The target is a DUF1492 domain-containing protein from Facklamia hominis.

Target sequence: MKVTSNISPFPKQKTLSSTTEDTLIKMLDLSEQINQYIDRVVDLKKEINEAIIALGNEEEKTILEKRYVCFIVWEQIALDMGYSLQNCFKIHKRALSNIEVTS

Starting minibinder sequence: MLSEREKKIEALKREIREMEEMRSNLIYPYEKYEISGEDEKQFFILLRKIEKFLRELRRMLRKAEQ

Modelled complex:
């Protein structure tokens, strides 16, 4: 009697050797580490945003929002506010001295 | 599903670009005025935090691209 072959529908993807499986596990672990660190970066950005919103001085808040939230270039910020670049930089420095970021 | 690895690499690159831009935004006005003084404590705290995050993001990107 001829024996029916018992071939699985897919070969067990021999690409999943123990070395290949170890590589996949390390990649998944690295992926989780990446996710955790990106979450920490998002937390830093949120802290910065909240610190900007908490500023009492409207010019300081506006300059930081335009630059760090909206990513508007310095020359356009100066045009928007009707200030020189030097004045914008002075306000920016004052805003940073008033901001609260935990270490 | 087409590549979780590629998605992670793109996320890392995006975060690196944004952190680099934030760093440049902090430094550029400072270079224009050569400002020194004790009232810049928050500037240096924030700069050090950004540089720490950049080092770690770049390290993870190198690992992910290997």
């Amino acid at each position: 009697m001829k024996v029916t072959s018992n071939i699985s529908p897919f070969p067990k993807q021999k690409t999943l050797s123990s070395t290949t499986e170890d590589t996949l596990i390390k990649m998944l672990d690295l992926s989780e580490q990446i996710n955790q660190y990106i979450d920490r970066v998002v937390d830093l950005k949120k802290e910065i945003n909240e610190a900007i919103i908490a500023l009492g001085n409207e010019e300081e808040k506006t300059i930081l929002e335009k630059r760090y939230v909206c990513f508007i270039v310095w020359e356009q910020i100066a045009l928007d506010m009707g200030y020189s670049l030097q004045n914008c930089f002075k306000i920016h420095k004052r805003a940073l001295s008033n901001i609260e970021v935990t270490s | 599903m087409l590549s979780e690895r590629e998605k992670k690499i793109e996320a890392l690159k995006r975060e690196i670009r944004e952190m680099e831009e934030m760093r440049s935004n902090l430094i550029y006005p400072y270079e224009k005025y050569e400002i020194s003084g004790e009232d810049e404590k928050q500037f240096f705290i924030l700069l050090r935090k950004i540089e720490k995050f950049l080092r770690e993001l770049r390290r993870m990107l190198r690992k992910a691209e290997q």

All structures and binding outcomes described here are computational predictions, not measurements.

In round 1, p.Lys49Glu in binder helix 2 scores far below the starting design, which remains the template. Lys49 forms a salt bridge with target Glu47, hydrogen-bonds to the backbone of target Thr102 and lies against target Leu44 and Val101. The variant has no reliably predicted binding mode. Charge reversal probably replaces the attraction to Glu47 with repulsion.

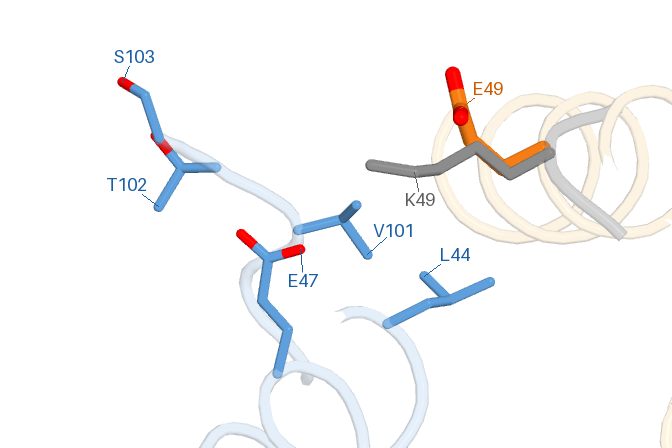
Binder p.Lys49Glu near target Leu44, Glu47, Val101 and Thr102, with the old side chain in gray, the new one in orange and target residues in blue. In every panel, a dashed line is a polar contact in that particular model; only those that persist from model to model count as bonds in the text.

Round 2 introduces p.Lys8Tyr in helix 1, and predicted binding is greatly reduced. The template's lysine rests on target Ile34 and hydrogen-bonds to target Asn35. A rigid aromatic ring may be unable to serve both roles, although the variant's placement is too uncertain to confirm this.

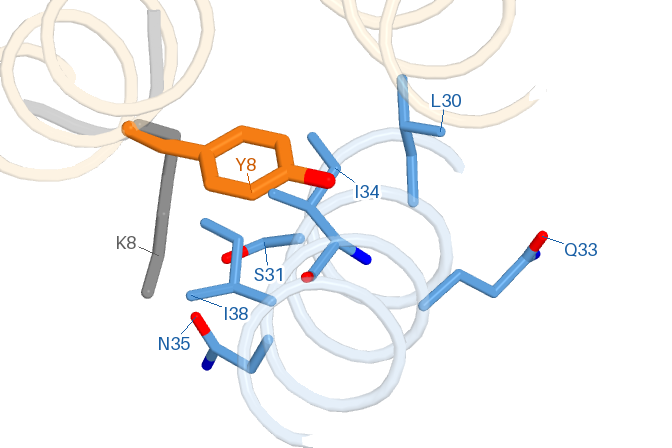
Binder p.Lys8Tyr, overlaid on the earlier design's pose, near target Ser31, Ile34 and Asn35.

The round 3 mutation, p.Asn25Phe in helix 1, ranks lower than the template. Asn25 hydrogen-bonds to target Arg67 and makes a backbone hydrogen bond with target Tyr68. Phenylalanine still touches Arg67 and reaches target Ile72, Val73 and Trp74, but both bonds disappear, as does the salt bridge from binder Glu40 to target Lys93. The added nonpolar contact apparently does not compensate for these polar interactions.

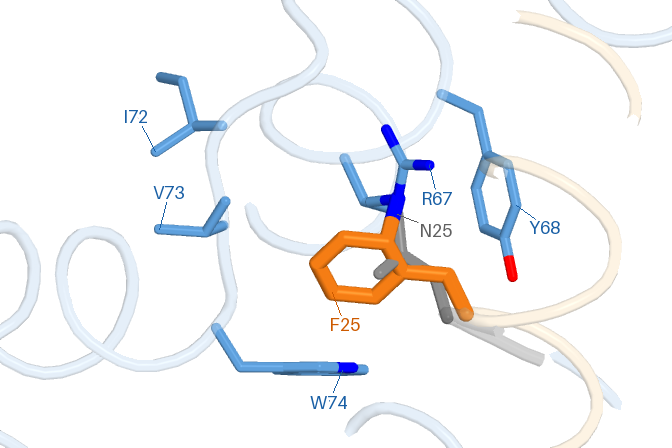
Binder p.Asn25Phe with target Arg67, Tyr68, Ile72, Val73 and Trp74.

In round 4, p.Pro29Gly in helix 1 is predicted to be severely damaging. The proline ring sits against target Trp74 and Phe89, whereas the glycine variant cannot be placed with confidence. Glycine removes that nonpolar surface and frees the backbone, and either effect could contribute.

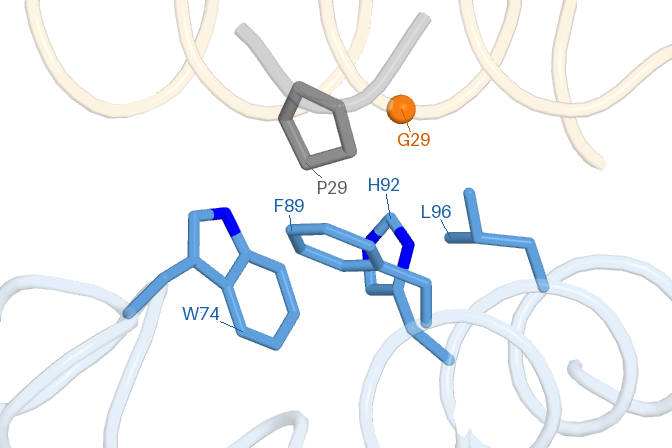
Binder p.Pro29Gly with target Trp74, Phe89, His92 and Leu96.

Round 5 combines p.Leu12Ile and p.Leu26Phe in helix 1 with p.Ala64Trp in helix 2, and scores far below the template. Before mutation, Leu12 contacts target Ile34, Leu26 contacts target Leu96, and Ala64 only grazes target Leu30 and Ile34. No dependable complex emerges afterward. Altered branching or added bulk could disturb the fit, but no single mutation can be blamed.

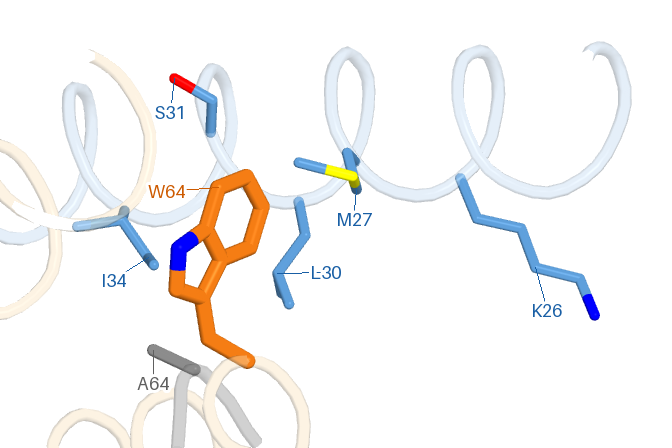
Binder p.Ala64Trp near target Met27, Leu30 and Ile34.

With p.Tyr28His in helix 1, tested in round 6, predicted binding is essentially unchanged. Histidine keeps the tyrosine's contacts with target Trp74 and Phe89, and binder Leu26 gains one with target Tyr68. A smaller ring seems sufficient here but offers no advantage, so the starting design stays as the template.

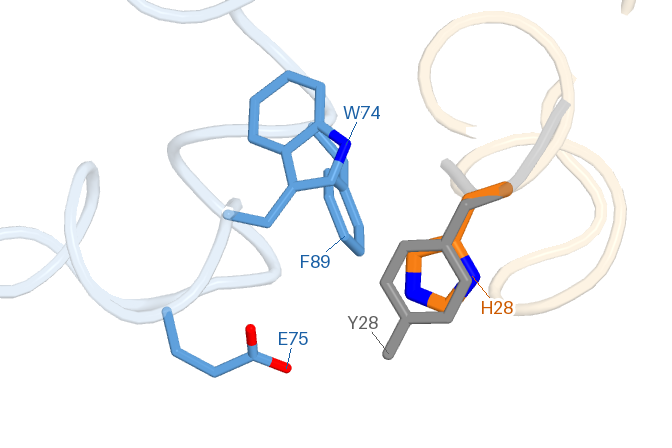
Binder p.Tyr28His with target Trp74, Glu75 and Phe89.

In round 7, p.Arg5Leu near the start of helix 1 ranks higher and is carried forward. Arginine contacts only target Met27, while leucine also reaches target Leu30 and Ser31. Binder Leu2 now meets Met27 as well, and binder Lys8 settles against target Asn35, although binder Lys49 loses touch with target Leu44. A compact hydrophobic side chain, which also favors helix, plausibly suits this largely nonpolar patch better than a charged one.

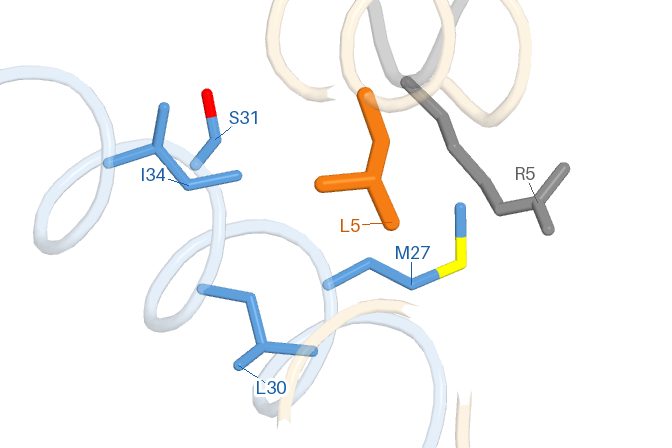
Binder p.Arg5Leu with target Met27, Leu30, Ser31 and Ile34.

Round 8 applies p.Tyr28Arg, which scores above the template and replaces it. Arginine gives up the tyrosine's contact with target Trp74 in this model, keeps target Phe89 and forms a salt bridge with target Glu75. Nearby, binder Glu18 and Met22 gain contact with target Phe71, and binder Asn25 adds a backbone hydrogen bond with Trp74. Binder Leu26 and Lys32 separate from target Leu96 and Phe89, respectively. The new charge pair, which neither tyrosine nor histidine makes, is a likely source of the gain.

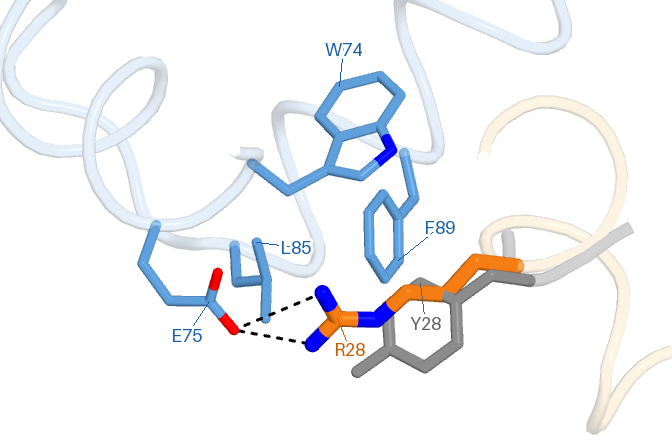
Binder p.Tyr28Arg with target Trp74, Glu75, Leu85 and Phe89.

Together, p.Glu15Tyr and p.Glu18Leu in helix 1 and p.Lys49Phe in helix 2 are predicted in round 9 to be highly damaging. In the template, both glutamates pair with target Lys45, and Lys49 pairs with target Glu47. The replacements can form none of these salt bridges, and the binder's position becomes uncertain. This agrees with the sensitivity of Lys49 in round 1, but the individual effects cannot be separated.

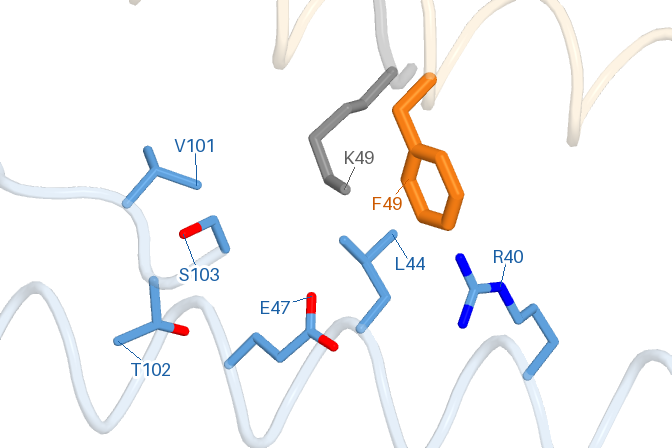
Binder p.Lys49Phe near target Leu44, Glu47, Val101 and Thr102.

In round 10, p.Asp39Ala in helix 2 reduces predicted binding. Aspartate makes only marginal contact with target Ser97, whereas alanine lies against both Ser97 and target Leu96. Binder Glu38 also gains contact with Ser97, and binder Leu46 with target Val101. These added contacts do not explain the decline, and the template keeps aspartate.

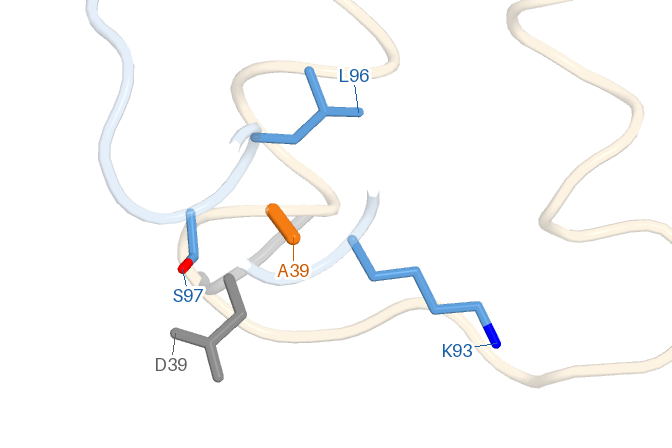
Binder p.Asp39Ala with target Lys93, Leu96 and Ser97.

Round 11 tests p.Glu15Asp, which ranks much lower than the template. Glu15 forms a salt bridge with target Lys45, and the aspartate variant yields no trustworthy binding mode. Because the charge is conserved, the shorter reach of aspartate or its weaker preference for helix may be responsible.

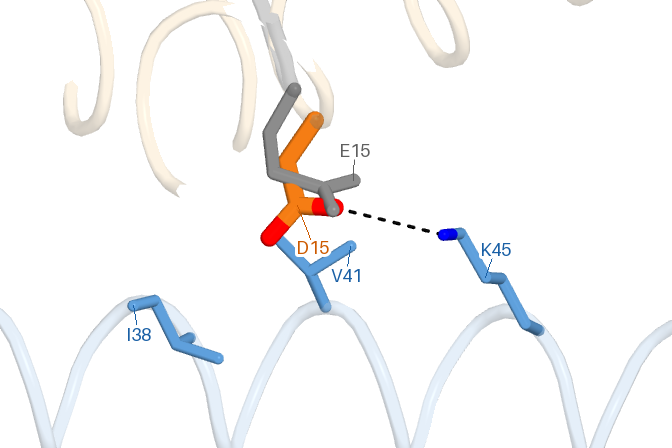
Binder p.Glu15Asp near target Ile38, Val41 and Lys45.

For p.Gln42Glu in helix 2, the round 12 variant, predicted binding is sharply reduced. Gln42 touches target Ile99 and hydrogen-bonds to the backbone of target Val101, in the target's C-terminal tail. The variant is not placed reliably. Glutamate has almost the same shape, so its negative charge may be unwelcome among nonpolar residues and near target Glu100.

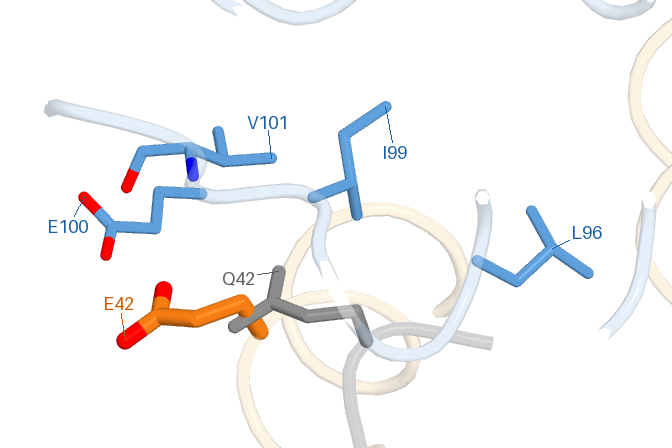
Binder p.Gln42Glu near target Leu96, Ile99, Glu100 and Val101.

In round 13, p.Gln42Trp is predicted to be tolerated, ranking about level with the template, and is not adopted. Tryptophan loses the bond to the Val101 backbone but spreads across target Ile48, Ala51, Leu96, Ile99 and Val101. Binder Met22 gains contact with Ile48, while binder Tyr33, Ile45 and Lys49 lose contacts with target Lys93, Ser103 and Val101, respectively. The hydrogen bond therefore seems replaceable by nonpolar packing, consistent with charge being the difficulty for glutamate.

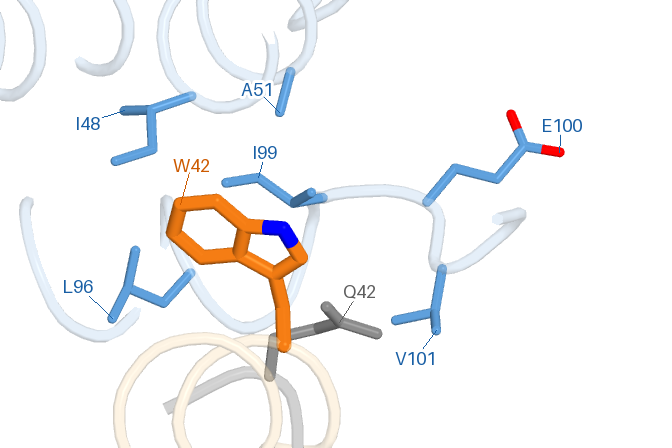
Binder p.Gln42Trp with target Ile48, Ala51, Leu96, Ile99 and Val101.

The mutation p.Pro29Thr scores far below the template in round 14. Proline here nestles against target Trp74, Phe89 and His92, and with threonine no convincing complex is predicted. As threonine is similar in size, the result suggests that proline's nonpolar ring or its constraint on the backbone matters beyond simple bulk.

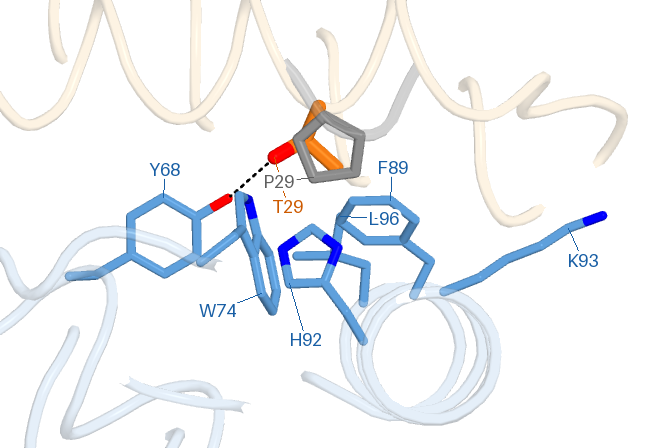
Binder p.Pro29Thr near target Trp74, Phe89 and His92.

Round 15 introduces p.Tyr33Met in the loop between the binder's helices, and the variant ranks much lower. Tyrosine hydrogen-bonds to target Gln86 and leans on target Lys93. Methionine does neither and touches target Phe89 instead, while binder Glu18 loses contact with target Phe71. In this background, the new contact appears to be a poor exchange for those lost.

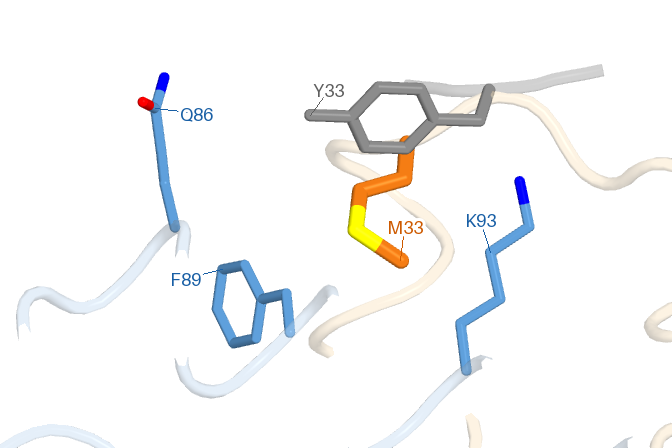
Binder p.Tyr33Met with target Gln86, Phe89 and Lys93.

Round 16 combines p.Tyr33Met with p.Glu38Lys, also in the loop, and p.Phe53Arg in helix 2. The set is predicted to be advantageous and becomes the template. Met33 again lacks the bond to target Gln86, but now lies along target Phe89, Lys90 and Lys93. Lys38 reaches target Ser97, where glutamate had no stable contact. Arg53 preserves the phenylalanine's packing against target Val41 and Leu44 and hydrogen-bonds to the backbone of target Arg40, despite the nearby like charge. Binder Glu15 and Met19 also gain contacts with target Ile38 and Lys45, respectively. Since p.Tyr33Met alone is damaging, one or both companion mutations presumably offset its cost or change how it fits, but neither is tested separately.

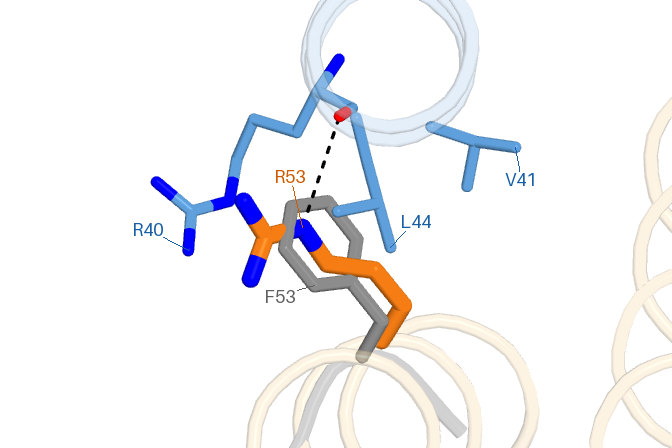
Binder p.Phe53Arg with target Arg40, Val41 and Leu44.

In round 17, p.Glu18Leu leaves predicted binding about the same, and the template is retained. Leucine trades the salt bridge with target Lys45 for packing against Lys45 and target Phe71. Binder Met19 loses contact with Lys45, and binder Asn25 loses a hydrogen bond to target Trp74. The charge at position 18 seems dispensable, perhaps because binder Glu15 still pairs with the lysine. This points toward the other mutations in round 9, although the background differs.

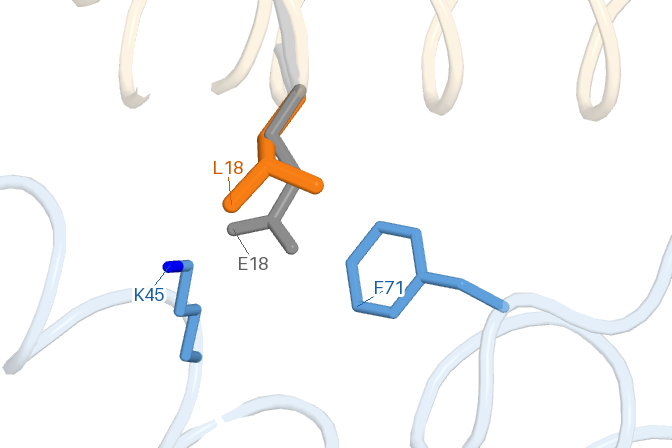
Binder p.Glu18Leu with target Lys45 and Phe71.

Round 18 applies p.Pro29Gly to the current template, and it scores far below. Proline's contacts with target Trp74, Phe89 and His92 shrink to a slight touch on His92. Binder Asn25 loses its hydrogen bonds with Trp74, and binder Glu21 loses its salt bridge with target Arg67. New contacts from binder Glu21, Met22 and Asn25 to target Phe71, Ile48 and Tyr68, respectively, do not compensate. Proline thus appears to help position the neighboring polar residues as well as supplying contact itself.

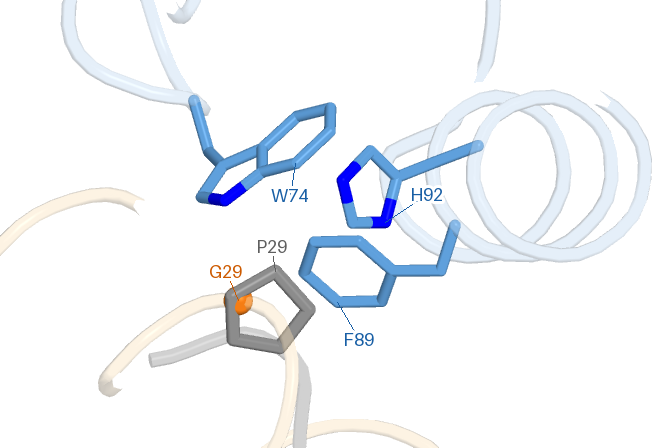
Binder p.Pro29Gly with target Trp74, Phe89 and His92.

The best design overall is the round 16 template, carrying p.Arg5Leu, p.Tyr28Arg, p.Tyr33Met, p.Glu38Lys and p.Phe53Arg. It ranks far higher than the starting design, and its interface is predicted with confidence.

Final sequence: MLSELEKKIEALKREIREMEEMRSNLIRPYEKMEISGKDEKQFFILLRKIEKRLRELRRMLRKAEQ

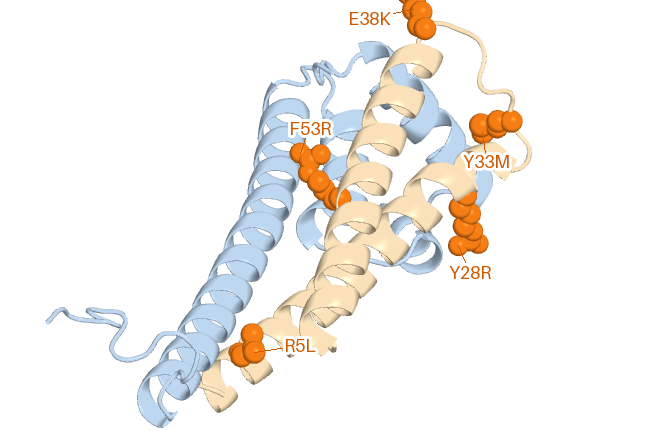
The whole final complex, with the target in pale blue, the binder in pale orange and side chains that differ from the start as orange spheres.

The predictions favor a binder that covers this target's nonpolar surfaces and pairs with the charges beside them. Along helix 1, they favor a hydrophobic leucine at position 5 against target Met27 and Leu30, lysine at 8 by target Ile34 and Asn35, and a full-length glutamate at 15 for target Lys45. Around target Arg67, Trp74 and Phe89, the preferred binder residues are a hydrogen-bonding asparagine at 25, proline at 29, and arginine at 28 to reach target Glu75. In helix 2, they favor aspartate at 39, an uncharged residue at 42 and lysine at 49 opposite target Glu47. Binder Leu12, Met19, Leu46, Leu57 and Met60 supply further nonpolar contact in the model, but none is tested alone. Position 18 accepts glutamate or leucine, while Met33, Lys38 and Arg53 are supported only as a set.

The predictions argue against negative charge at binder positions 42 and 49, aromatic rings at 8 and 25, shortening Glu15 or Asp39, replacing Pro29, and introducing Met33 by itself. Additional contact does not reliably improve predicted binding, particularly when it costs an existing hydrogen bond or salt bridge.